The target is a DUF1294 domain-containing protein from Planctomycetota.

Target sequence: MRVNITVAGVYGLMSLITFVAYYLDKRAARLGRPRTPEVTLHVLEIFGGWPGALVAQRLIRHKNAKLSYQFVFWVIVMVHVAGWAMVWKQT

Starting nanobody, numbered sequentially along the chain: EVQLVESGGGLVQTGGSLRLSCTASGSISSFYTIGWYRQVPGTQYELVAGIDDDGDIYYEDSVKGRFTISRDNAKNTLYLQMNSLKPEDTGMYYCAGWDDGIASHSWGQGTQVTVSS

Here is the predicted structure of the unmutated complex.
């Protein structure tokens, strides 16, 4: 119960941060400025930002075509999903 | 390091056209962003036209409708078709790209474009 509120807060905050990071990276591309490294975006996704990244890929249409990026992204998502599935089973 | 070589610059009259070419020693599709930059003497480099890793194309407002950027990944070549040239388009044009790391980018040596009135 209490863990769900804290976890929802972390995922919410990290998703907002990650979405803003995607937006700023796309803006940097538009202005011809230095881009955010892919590793940095993946770190944000690992810490709970992957829902925000998914929304950004859909709404901003950013990072949605490169196969190597998508592979790492979906591995991160699957690890998170599998982890929560295991928590669910142990209760 | 990928090297970029520009060509196609020159002198042209107002209303004329030029086509700039930029040939890469490696794959241009590996760049996060690749594009054309220009420097008017005494100013900073400004993005004229660019293609990002999502395939989206950006133009500076002053060149929209007159310039067309394209690339041929099979030839590792980036093109800038410049139509309806104006004297204010005069400057040194550079082909530049940013790879997927923040620590590196590639610039060409530049090609001069001069538009006479």
């Amino acid at each position: 119960m209490r863990v769900n509120i804290t976890v929802a807060g972390v995922y919410g905050l990290m998703s907002l941060i990650t979405f803003v990071a995607y937006y700023l990276d796309k803006r940097a591309a538009r202005l011809g400025r230095p881009r955010t490294p892919e590793v940095t975006l993946h770190v944000l996704e690992i810490f709970g930002g992957w829902p925000g990244a998914l929304v950004a890929q859909r709404l901003i249409r950013h990072k949605n075509a490169k196969l190597s990026y998508q592979f790492v992204f979906w591995v991160i998502v699957m690890v998170h999903v599998a982890g929560w599935a295991m928590v669910w089973k142990q209760t | 390091e990928v090297q970029l070589v520009e060509s196609g610059g020159g002198l042209v009259q107002t209303g004329g056209s030029l086509r700039l070419s930029c040939t890469a020693s490696g794959s241009i599709s590996s760049f996060y962003t690749i594009g054309w930059y220009r420097q008017v003497p005494g100013t900073q480099y400004e993005l004229v036209a660019g293609i990002d890793d999502d395939g989206d194309i950006y133009y500076e407002d002053s060149v929209k409708g007159r310039f067309t950027i394209s690339r041929d990944n099979a030839k590792n070549t980036l093109y800038l078709q410049m139509n309806s040239l104006k004297p204010e388009d005069t400057g040194m044009y550079y082909c530049a790209g940013w790879d997927d790391g923040i620590a590196s980018h590639s610039w060409g040596q530049g090609t001069q474009v001069t538009v006479s009135s």

All structures and binding outcomes described here are computed predictions, not measurements.

## Design 1: H105Y

H105Y in the binder is expected to raise affinity for the target greatly. In CDR3, H105 makes no steady contact, whereas tyrosine lies against target G32 and R33 and hydrogen-bonds to their backbone. Its longer reach probably lets it grip this loop. Nearby, binder W98 gains contact with target R35, and binder D100 with target P37 and the E38 backbone. This design becomes the template, the best so far, on which mutations are built.

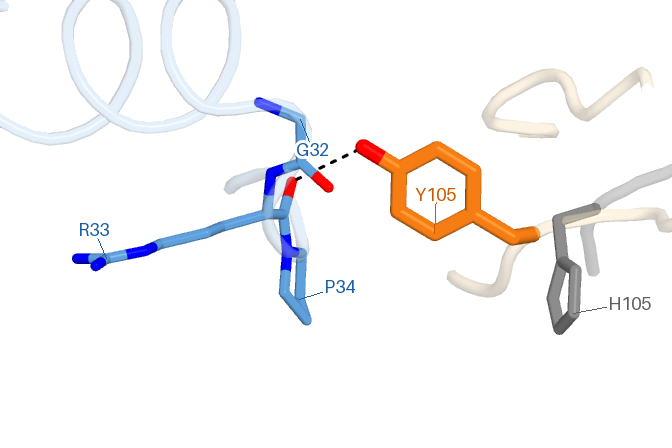
H105Y is shown with the old side chain gray, the new one orange, and target G32, R33 and P34 blue. Dashes in these pictures mark polar contacts in a single prediction; a bond that most other predictions lack is treated as absent in the text.

## Design 2: D53E

Our model estimates that D53E leaves binding essentially unchanged. Either acid at this CDR2 position forms salt bridges with target R35 and K63. The longer glutamate trades one nearby negative charge, target E38, for another, D25, which may explain the tie. The template keeps D53.

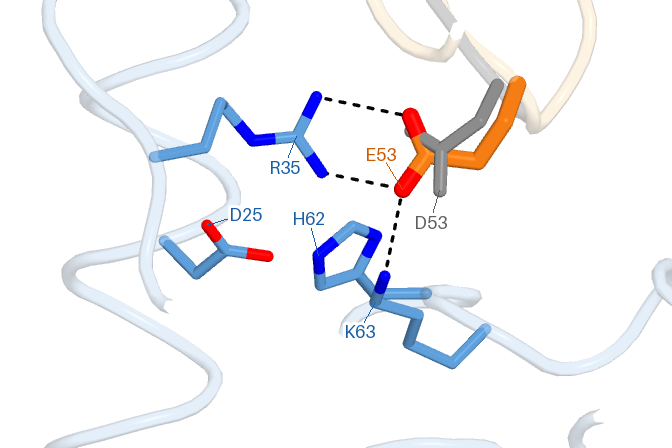
D53E is shown with target D25, R35, H62 and K63.

## Design 3: D100T

There is reason to expect that D100T makes binding much weaker. In CDR3, D100 rests against target P37 and E38 and hydrogen-bonds to the E38 backbone. With threonine, the binder cannot be placed reliably. Aspartate's contacts seem to outweigh any repulsion from E38, and D100 stays.

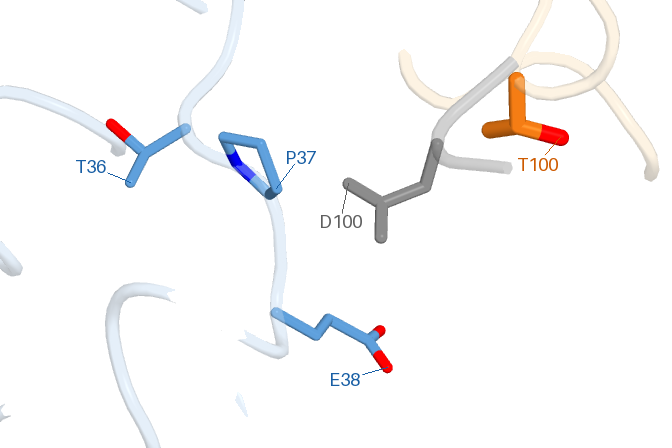
D100T is shown with target T36, P37 and E38.

## Design 4: Y58H

The predicted affinity of the Y58H variant, set against the template, comes out behind. Y58 in CDR2 hydrogen-bonds to target K26 and leans on R30. Histidine preserves the R30 contact but loses the hydrogen bond, plausibly because it is shorter. Y58 is retained.

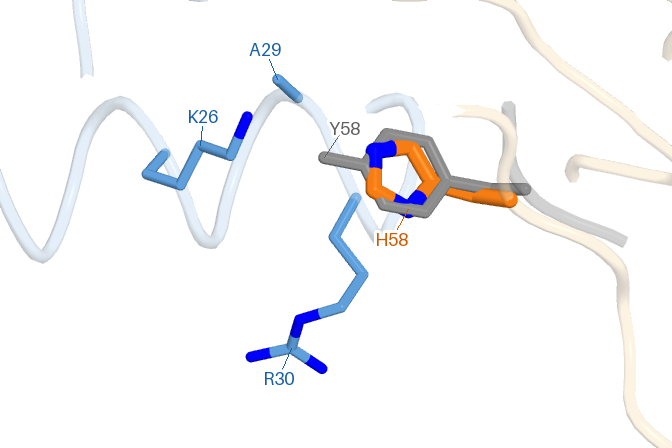
Y58H is shown with target K26, A29 and R30.

## Design 5: D52Y

D52Y is expected to lower affinity sharply. D52 in CDR2 forms a salt bridge with target K26. Tyrosine removes the charge and adds bulk, but the model finds no dependable complex to show which matters more. The mutation is dropped.

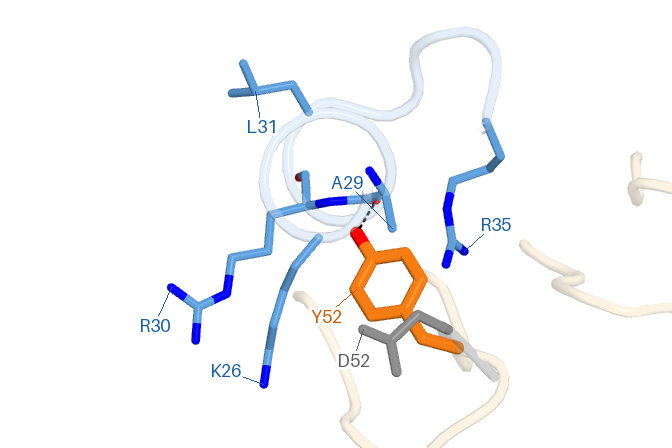
D52Y is shown with target K26, A29, R30, L31 and R35.

## Design 6: D52W

Our model estimates that D52W greatly diminishes binding. Tryptophan cannot replace the salt bridge to target K26 either, and the binder's placement is again uncertain. Large, neutral rings appear ill suited beside this target helix, so D52 remains.

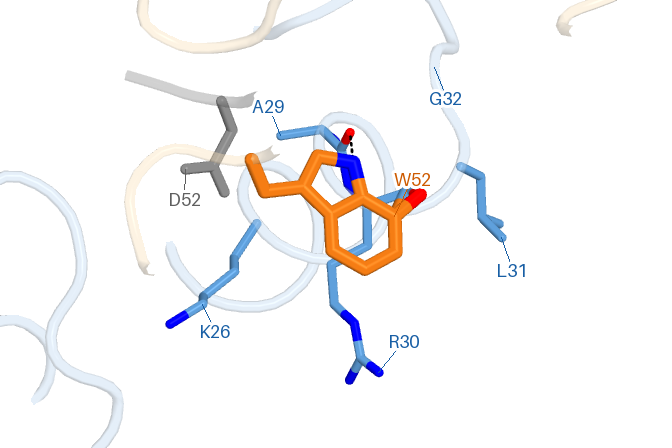
D52W is shown with target K26, A29, R30, L31 and G32.

## Design 7: Y58F

There is reason to expect that Y58F makes binding far weaker. Phenylalanine keeps the ring but lacks the hydroxyl that bonds to target K26, and no convincing complex emerges. Histidine also loses that bond yet costs less, so polarity itself may help here, although the contacts do not explain the difference. The template is unchanged.

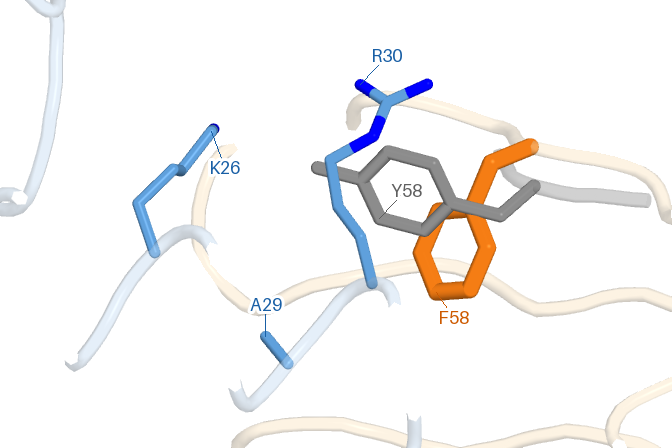
Y58F is shown with target K26, A29 and R30.

## Design 8: Y58E

In computed affinity, the Y58E variant comes out far behind the template. An acid might seem a natural partner for target K26 and R30, but the model cannot settle on a bound arrangement. Together, the substitutions suggest that binder position 58 needs both a ring and a polar group. Tyrosine supplies both and stays.

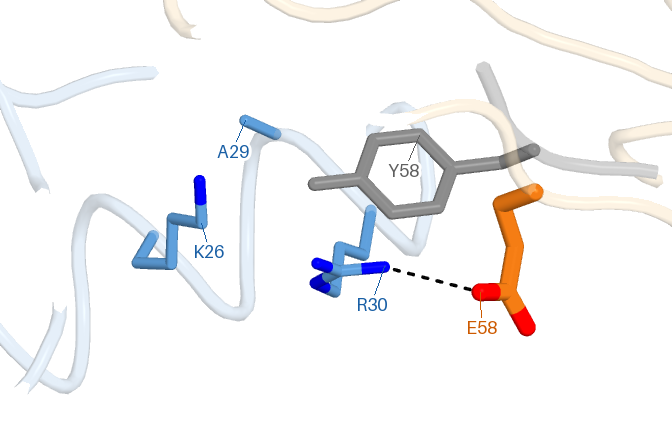
Y58E is shown with target K26, A29 and R30.

## Design 9: D54N

D54N is expected to lower affinity substantially. D54 in CDR2 forms a salt bridge with target K26, touches H62, and hydrogen-bonds to H62 and the K63 backbone. Asparagine instead bonds to target N64 and the backbone of R61 and A65, while binder D100 loses its packing against target E38. Since the two side chains are similar in size, the missing charge is the likely cause. D54 is kept.

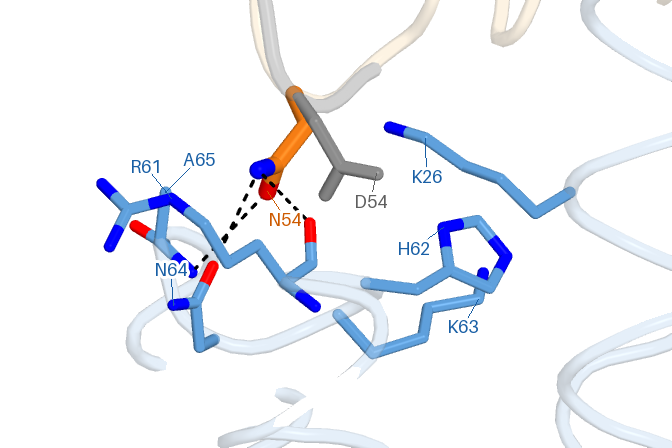
D54N is shown with target K26 and R61 through A65.

## Design 10: D52E

Our model estimates that D52E severely diminishes binding. Glutamate retains the charge that pairs D52 with target K26, yet yields no trustworthy complex. Like tyrosine and tryptophan, it is larger than aspartate, which suggests that size matters at this site. The template keeps D52.

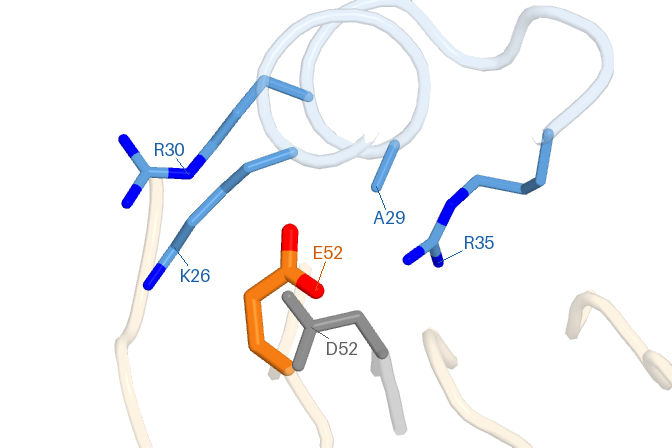
D52E is shown with target K26, A29, R30 and R35.

## Design 11: Y32L

There is reason to expect that Y32L makes binding stronger. Y32 in CDR1 touches and hydrogen-bonds to target E38 and K66. Leucine keeps only the packing against E38, but its backbone now hydrogen-bonds to target R35, and binder Y105 gains contact with target P34. The smaller side chain may let the loop settle more favorably. L32 enters the template.

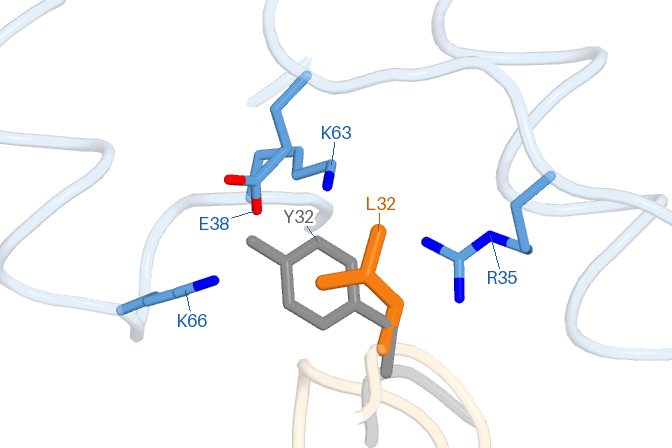
Y32L is shown with target R35, E38, K63 and K66.

## Design 12: T33S

The predicted affinity of the T33S variant comes out ahead of the template's. Both side chains hydrogen-bond from CDR1 to target R35, so the contacts do not explain the gain. Removing threonine's methyl group may ease crowding while preserving the hydroxyl. S33 is carried forward.

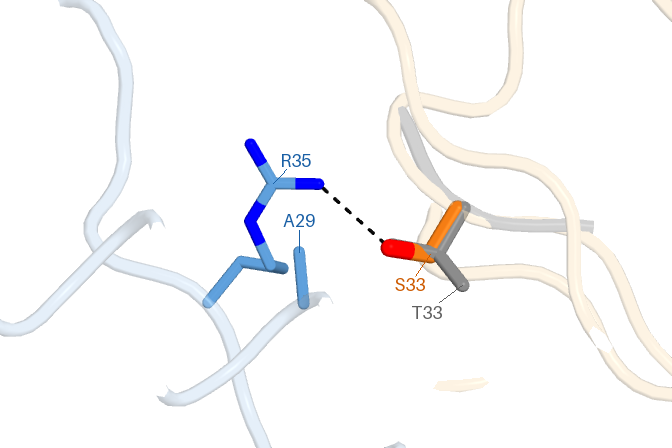
T33S is shown with target A29 and R35.

## Design 13: Y105W

Y105W is expected to leave affinity roughly intact. Tryptophan lies against target G32 and R33 but gives up tyrosine's hydrogen bonds to their backbone and its contact with P34. Meanwhile, binder L32 gains packing against target R35. The new packing may offset the losses, and the template keeps Y105.

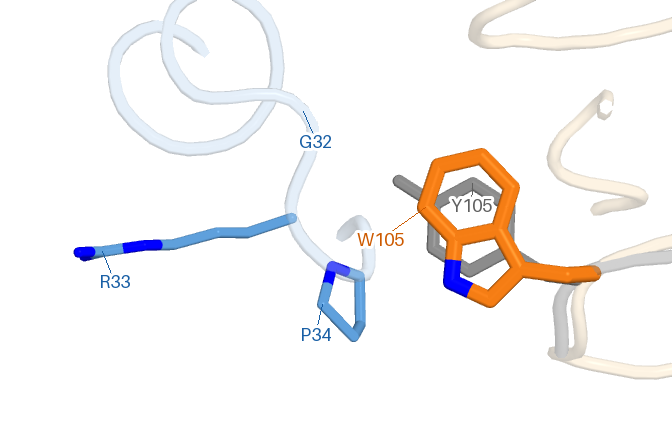
Y105W is shown with target G32, R33 and P34.

## Design 14: D56S

Our model estimates that D56S greatly diminishes binding. This CDR2 position's salt bridge to target K26 becomes a hydrogen bond, and binder D52 switches from K26 to target R35. Hydrogen bonds from binder L32 to target R35 and from binder Y37 to target G32 also disappear. The charge on D56 appears to help hold the wider interface in register, and the residue stays.

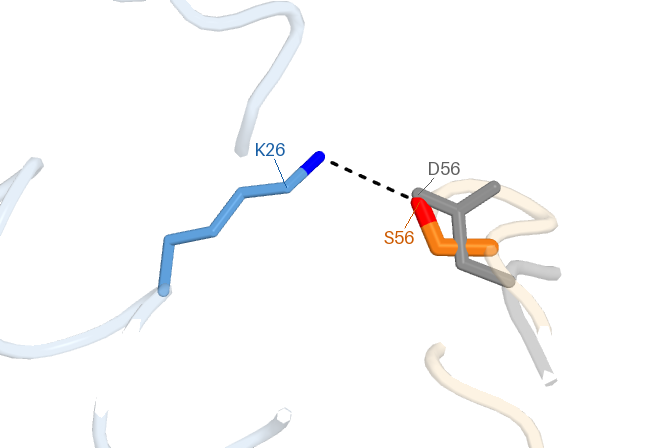
D56S is shown with target K26.

## Design 15: D54L

There is reason to expect that D54L makes binding much weaker. Leucine's nonpolar side chain can reproduce neither the salt bridge to target K26 nor the hydrogen bonds to H62 and K63, and the binding geometry is unresolved. As with asparagine, the result points to a need for charge. D54 remains.

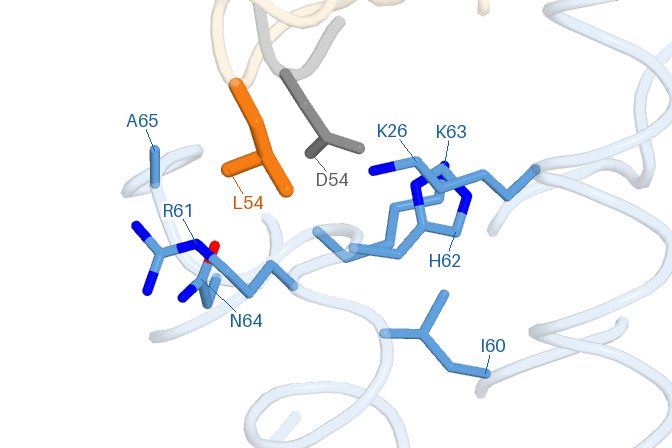
D54L is shown with target K26 and I60 through A65.

## Design 16: A103I

In modelled affinity, the A103I variant comes out about even with the template. A103 in CDR3 only grazes target P37. Isoleucine makes fuller contact, and binder L32 gains packing against target R35, but this extra contact seems to add little. The mutation is not adopted.

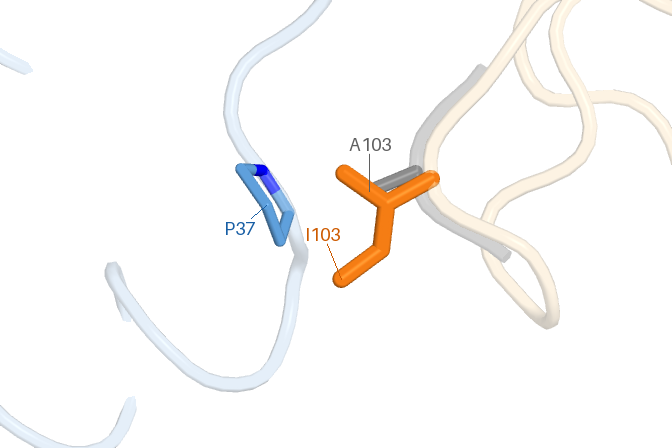
A103I is shown with target P37.

## What the predictions favor

The best design combines H105Y, Y32L and T33S. It has a confidently modelled interface and is predicted to bind far better than the starting nanobody.

Final sequence: EVQLVESGGGLVQTGGSLRLSCTASGSISSFLSIGWYRQVPGTQYELVAGIDDDGDIYYEDSVKGRFTISRDNAKNTLYLQMNSLKPEDTGMYYCAGWDDGIASYSWGQGTQVTVSS

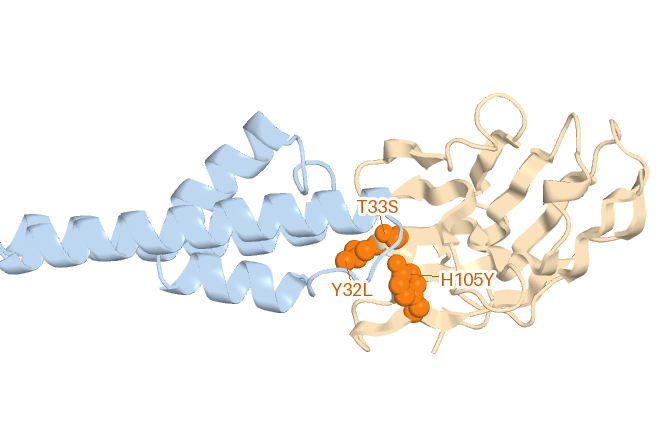
The final complex shows the target in pale blue and the binder in pale orange, with binder L32, S33 and Y105 as orange spheres.

The predictions favor a binder that meets this positively charged site with a cluster of acids in CDR2. Binder D52, D54 and D56 surround target K26, joined by the hydroxyl of binder Y58, while either aspartate or glutamate at position 53 pairs with target R35 and K63.

Along the target stretch from G32 to E38, the preferred binder residues are leucine at 32, serine at 33, aspartate at 100, and tyrosine or tryptophan at 105. Binder Y37, L47 and W98 also contact this stretch, though their importance is untested. Extra bulk at binder position 103 brings no clear gain.

The changes to avoid, by these predictions, are enlarging binder D52, neutralizing D54 or D56, replacing Y58, and exchanging D100 for threonine. Even substitutions as conservative as D52E, D54N and Y58F carry a large predicted cost around target K26.